Antibody Fv changes against a Porphyromonadaceae DUF4248 protein

Target, a DUF4248 domain-containing protein from Porphyromonadaceae: MRTMKTPTQASCEVPPLEFRAYAVKELATLYFPHCEPGYAGRCLRRLIRRDPELLRQLQERGYRTRAHYLPPVAVQVLLEHLGTPQDFYEILRKS

Starting Fv, numbered sequentially along each chain: VH: QVQLVESGGGVAQPGRSLRLSCAASGFAFDLYNMHWVRQAPGKGLEWVAGINNDGSEKYYTDSVKGRFTISRDNSRSTLYLDINSLRAEDTAVYYCARAKNPTSKATLGLWGLGTLVTVSS VL: DIQVTQSPSSLSAFVGDRVTITCRASQGISNYLNWYQQKPGRAPKLLISSASRLQRGVPSRFTASGSGTHFTLTISSLQPEDFATYYCQQDYDYSNPAFGGGTKVDIK

Predicted starting complex, target first:
């Protein structure tokens, strides 16, 4: 029997994202924690390219192809779309 | 182009089976929860079934349990609904719907145009 | 299972009127309540998520609020293009994310 439960807003095991600019490689290692950092960066950029809605929202907040950094408002867009790094890691592990 | 395209609807007799398909394009299909929602003519929306990103969790509304099977083929970016033992009350437009984003479970942010299933004796 | 009940089931109003639609849940669902708009002959469209978050492209005349068991969708100045049926949906229990019965809004 399935138990009905609210998703917990408990803190994840990784540090929460702060409202600041992040290097794309820095974010990528949080979202793809089992990948080498260069590869993680390519994975994150590929994910963005393959998701037109995410790409459009990021571009509206100053993201450009091959940018090394995401401004704070773009980081918020990523967080809203993918969830926390812990949330997304669980999604990626299953796929 | 981000889109969902349903197919497989049509006229069927009670007791028969039908497979609905939903072809997804323009997004990373294997990251998203997917759903089927139906609407009988002149009636409201009824959520029918849902499936998580890798297909390991499947959920159904009570009225279709045991008769409907939701499944997905991530290599073909396709969602399925196998409808067995069709009944007249299964007559509806069936919509394919995608969760709003990869972390969303059942907030339905992208919809297809639907495919009509008519069950007539 | 969690039931969501909409009221009214239908209404008619003039262009420019303020319209309020109510959704009540059979148990507390925090802010896990979504609103959809469906125009005749078309697929539904997500308007509001998480009780109050307007989706991109939704006009600012739409507002929504609520938590727990009582939720509202308000159109502050009804426009001709707002002729549609509106549905609430709980996704607190995402294994059975039920829709409300809908509210048909007719423009006089």
């Amino acid at each position: 029997m399935r138990t009905m439960k609210t998703p917990t807003q408990a803190s994840c095991e990784v540090p929460p994202l702060e409202f600041r600019a992040y290097a794309v490689k820095e974010l990528a290692t949080l979202y793809f924690p089992h990948c080498e950092p260069g590869y993680a960066g390519r994975c994150l950029r590929r994910l963005i390219r393959r998701d037109p809605e995410l790409l459009r929202q990021l571009q509206e907040r100053g993201y450009r192809t091959r940018a090394h950094y995401l401004p704070p408002v773009a980081v918020q867009v990523l967080l809203e779309h993918l969830g926390t790094p812990q949330d997304f890691y669980e999604i990626l592990r299953k796929s | 182009q981000v889109q969902l395209v349903e197919s497989g609807g049509g006229v069927a007799q009670p007791g028969r089976s039908l497979r609905l398909s939903c072809a997804a394009s323009g997004f990373a299909f294997d990251l998203y929860n997917m759903h089927w929602v139906r609407q009988a003519p002149g009636k409201g929306l009824e959520w029918v079934a849902g499936i998580n990103n890798d297909g390991s969790e499947k959920y159904y509304t009570d009225s279709v349990k045991g008769r409907f099977t939701i499944s997905r083929d991530n290599s073909r970016s396709t969602l399925y609904l196998d409808i067995n033992s069709l009944r007249a009350e299964d007559t509806a437009v069936y919509y394919c719907a995608r969760a709003k984003n990869p972390t969303s479970k059942a907030t339905l942010g992208l919809w297809g145009l639907g495919t009509l299933v008519t069950v007539s004796s | 299972d969690i039931q969501v009940t909409q009221s009214p089931s239908s209404l008619s109003a003039f262009v420019g009127d303020r319209v309020t639609i109510t959704c009540r849940a059979s148990q507390g669902i925090s802010n896990y309540l979504n609103w959809y708009q469906q125009k005749p002959g078309r697929a539904p469209k997500l308007l509001i998520s998480s009780a109050s978050r307007l989706q991109r492209g939704v006009p600012s005349r739409f507002t929504a609020s609520g938590s727990g068991t009582h939720f509202t969708l308000t159109i502050s100045s009804l426009q001709p293009e707002d002729f549609a049926t509106y549905y609430c949906q709980q996704d607190y229990d995402y294994s059975n994310p039920a829709f409300g019965g809908g509210t048909k809004v007719d423009i006089k």

All structures and effects on binding here are computed estimates, and none has been measured.

Mutant 1. With heavy-chain L31→I (CDR-H1) and K58→Q (CDR-H2), predicted affinity falls sharply. L31 rests against target L47, while K58 has no lasting contact. Isoleucine branches nearer the backbone and may fit less well, but the mutant cannot be placed reliably, so this is a guess. The starting design remains the incumbent.

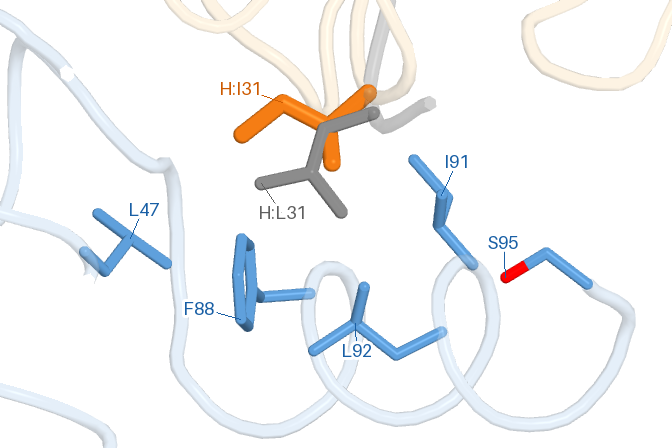
Heavy-chain L31→I, old side chain gray and new orange, with target L47, F88 and I91 in blue. Each close-up shows one of several predicted models, with close polar atoms joined by dashes; the discussion ignores those that don't recur across predictions.

Mutant 2. Heavy-chain G26→A, F27→L and E57→F together score far below the incumbent. In CDR-H1, G26 and F27 only graze the target around R50. In CDR-H2, E57 forms a salt bridge with target K94, which phenylalanine cannot do. That loss may contribute, though the mutant's position is too uncertain to tell.

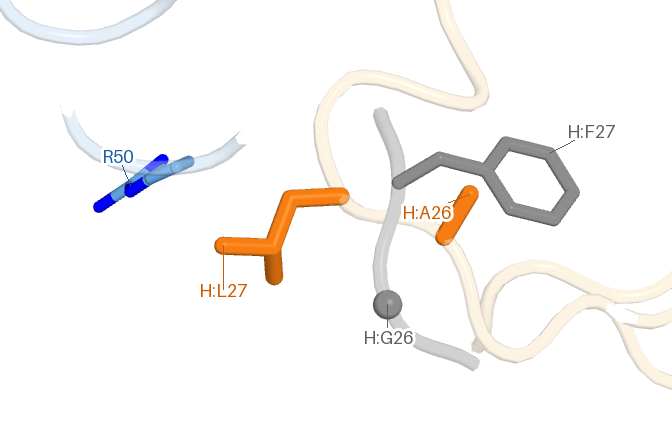
Heavy-chain G26→A and F27→L with target R50.

Mutant 3. Predicted affinity increases with heavy-chain T103→V and light-chain Y92→L, giving a new incumbent. In CDR-H3, V103 keeps threonine's contacts with target L82 and G83 and trades I91 for D87, while neighboring P102 gains target L82. A methyl in place of a hydroxyl plausibly suits this partly nonpolar patch. In CDR-L3, Y92 lies against target M4, whereas L92 just brushes target P7.

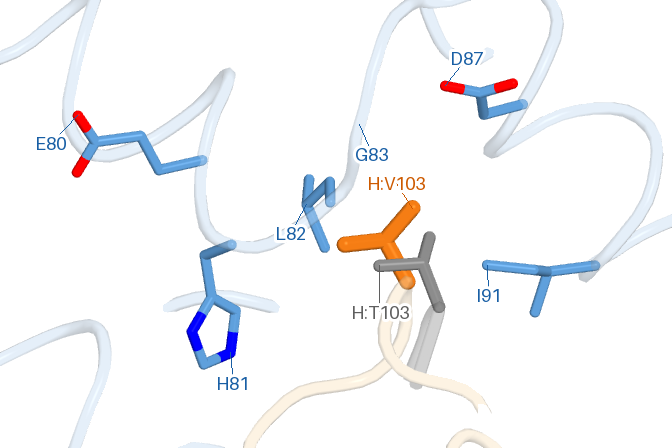
Heavy-chain T103→V with target L82, G83, D87 and I91.

Mutant 4. Heavy-chain L31→T and K105→Y lower predicted affinity steeply. Threonine is shorter and more polar than the leucine touching target L47, and K105 in CDR-H3 has no consistent partner to lose. No dependable pose emerges, so weaker packing at position 31 is only a possibility.

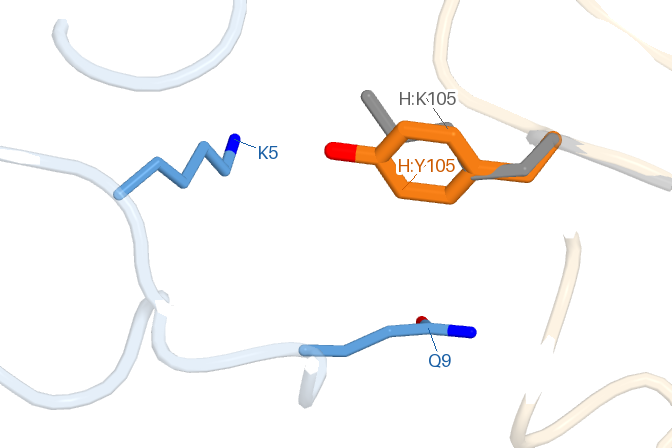
Heavy-chain K105→Y, laid onto the earlier pose, with target K5 and Q9.

Mutant 5. Heavy-chain A28→N with light-chain R53→V scores level with the incumbent, which stays. N28 still lies against target R50, but its hydrogen bond goes to the backbone of target L47 instead of R50. In CDR-L2, valine gives up R53's salt bridge to target E80. The Fv shifts, also losing polar links from heavy-chain D30, Y32 and N101. The contacts do not explain why these losses cost so little.

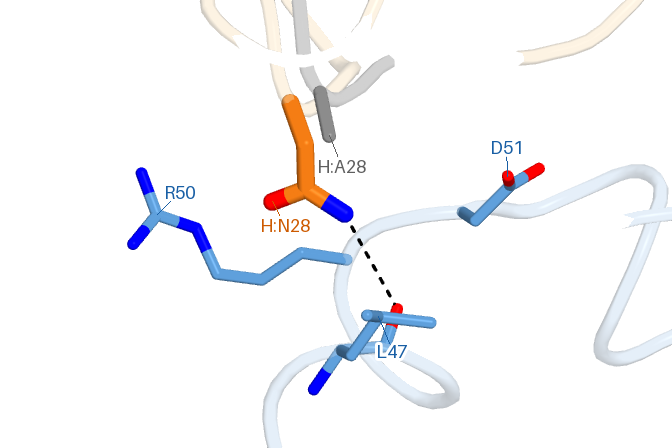
Heavy-chain A28→N with target L47, R50 and D51.

Mutant 6. On adding heavy-chain N53→H and P102→V and light-chain S52→T, predicted affinity rises, and all three are kept. H53 in CDR-H2 preserves the hydrogen bond to the backbone of target I91 and now also packs against that residue. Unlike proline, V102 has a backbone NH, which probably explains its new backbone hydrogen bond with target H81. It also extends the packing from target H81 and L82 to F88. Light-chain position 52 has no steady contact either way.

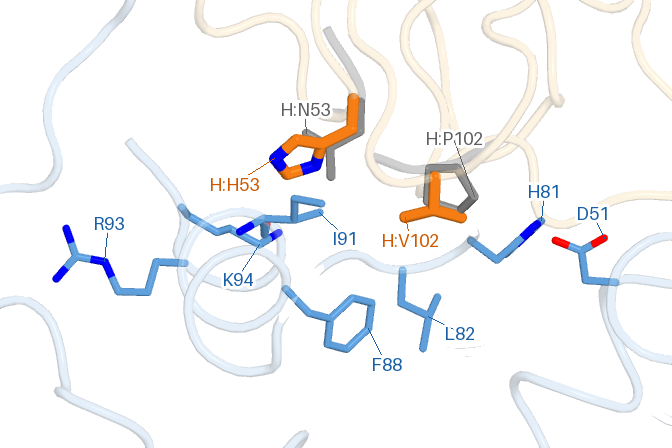
Heavy-chain P102→V and N53→H with target H81, L82, F88 and I91.

Mutant 7. Heavy-chain S56→F and N101→D, with light-chain D93→E, bring a large decrease in predicted affinity. N101 in CDR-H3 hydrogen-bonds to the backbone of target E80 and leans on H81. Aspartate lacks the amide donor and would put negative charge near a glutamate. S56 has no regular contact, and D93 only skims target R2 and T3. Without a trustworthy pose, the cause stays open.

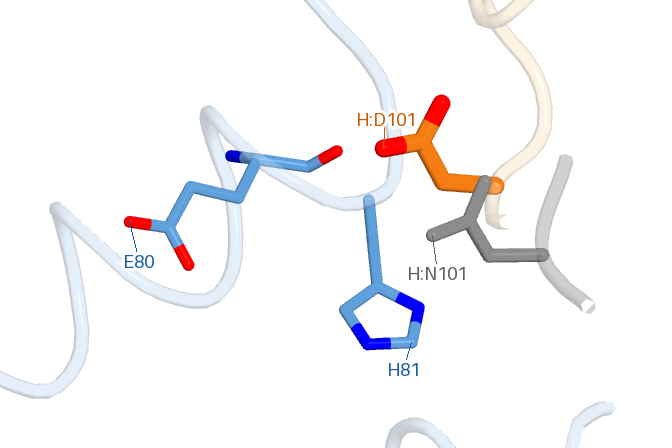
Heavy-chain N101→D with target E80 and H81.

Mutant 8. The pair heavy-chain L31→M and light-chain R56→A scores well below the incumbent, a large drop. M31 settles against target F88 instead of L47, and A56 in CDR-L2 loses arginine's salt bridge to target E60. Either could matter. Isoleucine, threonine and methionine at position 31 all accompany large losses, suggesting a preference for leucine, although none is tested alone.

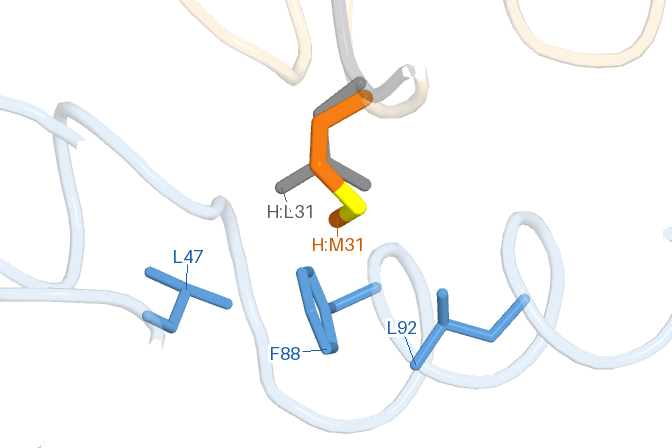
Heavy-chain L31→M with target L47, F88 and L92.

Mutant 9. Predicted affinity falls heavily with heavy-chain D30→N and R98→H. D30 in CDR-H1 pairs with target R50, and R98 in CDR-H3 with target E53. Neither replacement holds a contact, and heavy-chain A28 also loses its packing and backbone hydrogen bond with R50. Removing these complementary charges probably loosens the hold on this stretch of the target.

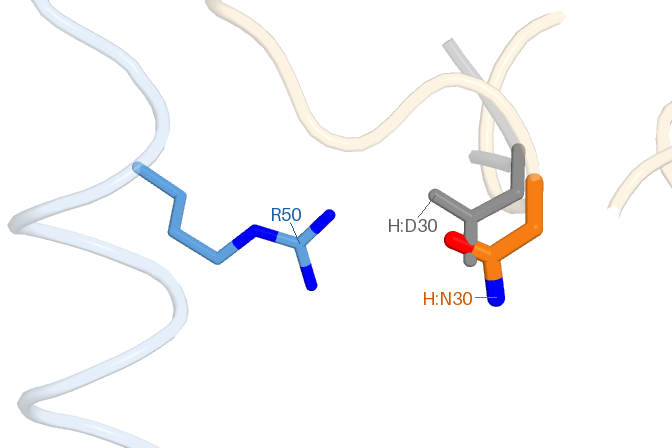
Heavy-chain D30→N with target R50.

Mutant 10. Heavy-chain Y32→R alone increases predicted affinity greatly and becomes the incumbent. Tyrosine's hydrogen bonds to target D51 and H81 give way to a salt bridge with target E53. The Fv moves: heavy-chain G26 gains a backbone hydrogen bond with E53, A28 goes from target R50 to D51, and H53 loses its bond to target I91. A long, positive side chain appears to suit this acidic spot enough to outweigh the losses.

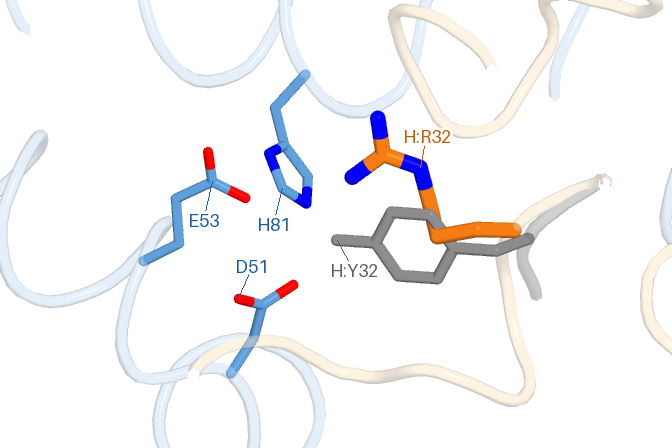
Heavy-chain Y32→R with target D51, E53 and H81.

Mutant 11. With heavy-chain F27→W, A28→T and R98→K, the design scores far below the incumbent. W27 presses more closely on target D51 and P52, and T28 moves from target D51 to R50. K98 keeps the charge but loses the salt bridge to target E53, perhaps for want of arginine's reach. In the shifted pose, heavy-chain R32 pairs with D51, while V2 and G26 lose E53 and N101 loses target E80.

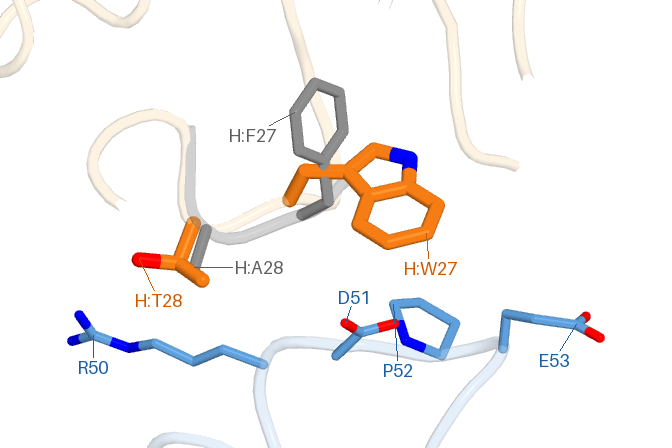
Heavy-chain F27→W and A28→T, the old binder laid onto the new pose, with target R50, D51, P52 and E53.

Mutant 12. Heavy-chain D54→Q leaves predicted affinity essentially unchanged and is not kept. In CDR-H2, D54 scarcely reaches target S95, whereas the longer glutamine rests against it. Closer contact with this terminal residue seems to add little by itself.

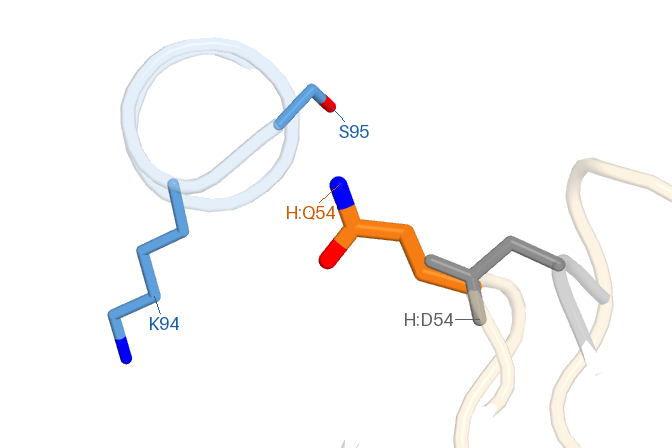
Heavy-chain D54→Q with target K94 and S95.

Mutant 13. Predicted affinity decreases sharply under heavy-chain G26→Y, F27→N and D30→Q. Y26 lies against target P52, without glycine's backbone bond to E53. N27 and Q30 only graze target R50, so the D30 salt bridge is gone. The Fv shifts, and heavy-chain R32 switches from target E53 to D51. New contacts from heavy-chain L31 to target F88 and V103 to target H81 evidently do not compensate.

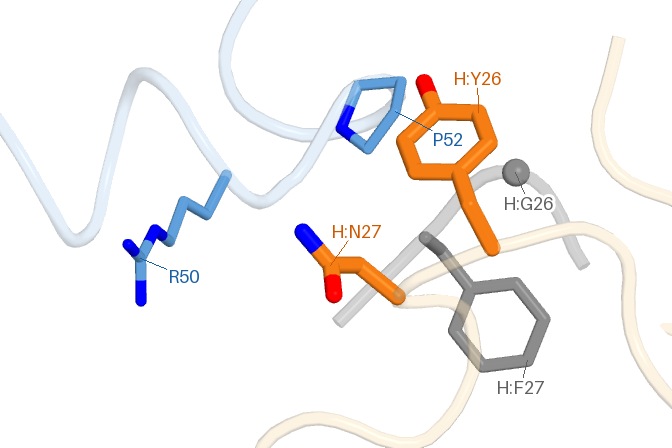
Heavy-chain G26→Y and F27→N, the old binder laid onto the new pose, with target R50 and P52.

Mutant 14. Heavy-chain A28→G plus N101→F causes a steep fall in predicted affinity. G28 exchanges packing on target D51 for a backbone hydrogen bond with R50. F101 covers target E80 and H81 but cannot make asparagine's side-chain hydrogen bond. As the pose moves, heavy-chain V2, G26 and R32 all lose target E53, and R32 turns to D51. Together with mutants 11 and 13, this suggests that D51 is a poor substitute for E53.

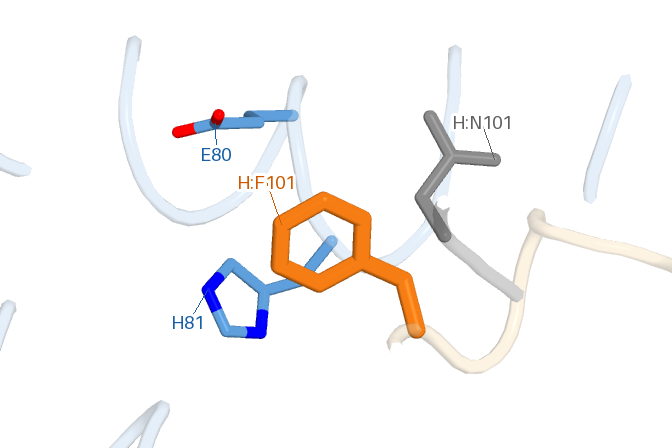
Heavy-chain N101→F with target E80 and H81.

Mutant 15. Heavy-chain D54→I with light-chain R56→K scores above the incumbent and replaces it. Where aspartate only skims target S95, I54 packs against both S95 and K94, possibly favoring the lysine's nonpolar stem. K56, like R56 in the incumbent, sits near the similarly charged target R61. Heavy-chain H53 regains its bond to target I91, heavy-chain E57 pairs with K94, and light-chain Y32 meets target K5. The two changes' shares cannot be separated.

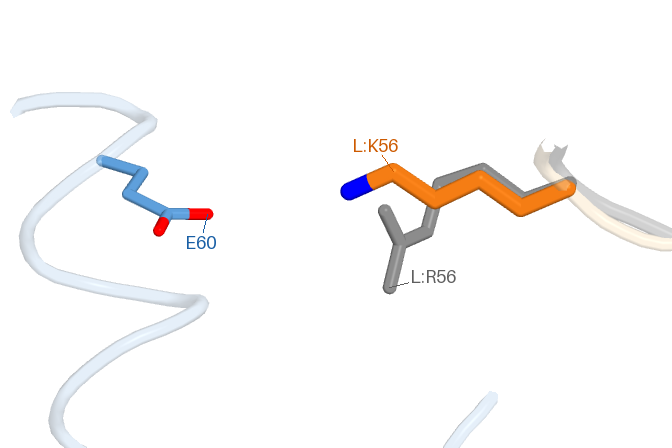
Light-chain R56→K, the old binder laid onto the new pose, with target E60.

Mutant 15 is the best design overall, with a confidently modelled interface and predicted affinity far above the start. It carries heavy-chain Y32→R, N53→H, D54→I, P102→V and T103→V, and light-chain S52→T, R56→K and Y92→L.

Final sequence: VH: QVQLVESGGGVAQPGRSLRLSCAASGFAFDLRNMHWVRQAPGKGLEWVAGINHIGSEKYYTDSVKGRFTISRDNSRSTLYLDINSLRAEDTAVYYCARAKNVVSKATLGLWGLGTLVTVSS VL: DIQVTQSPSSLSAFVGDRVTITCRASQGISNYLNWYQQKPGRAPKLLISSATRLQKGVPSRFTASGSGTHFTLTISSLQPEDFATYYCQQDLDYSNPAFGGGTKVDIK

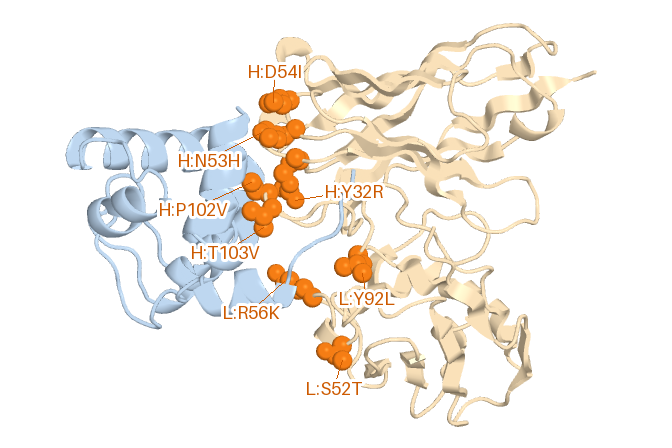
The whole final complex, target pale blue and binder pale orange, with side chains that differ from the start as orange spheres.

The predictions favor a firm hold on target E53, through arginines at heavy-chain 32 and 98 and the backbone of heavy-chain G26. R32 has the clearest support, since it is tested alone, while most other preferences are inferred from combined changes. Nearby, target R50 suits an acidic heavy-chain D30, and target L47 suits leucine at heavy-chain 31.

Along target E80 to I91, the favored heavy-chain residues are an amide donor at 101 and compact nonpolar valines at 102 and 103. Heavy-chain H53, I54 and E57 provide hydrogen bonding, packing and charge pairing at target I91, K94 and S95. Light-chain residues 91 to 95 cover target T3 to K5, with D91 pairing with K5, though these contacts are little tested.

The predictions argue against neutralizing heavy-chain D30, replacing heavy-chain L31 or R98, putting an acid or aromatic ring at heavy-chain 101, and adding bulk at heavy-chain 26 or 27. Above all, they disfavor changes that draw the Fv away from target E53, even when new contacts form elsewhere.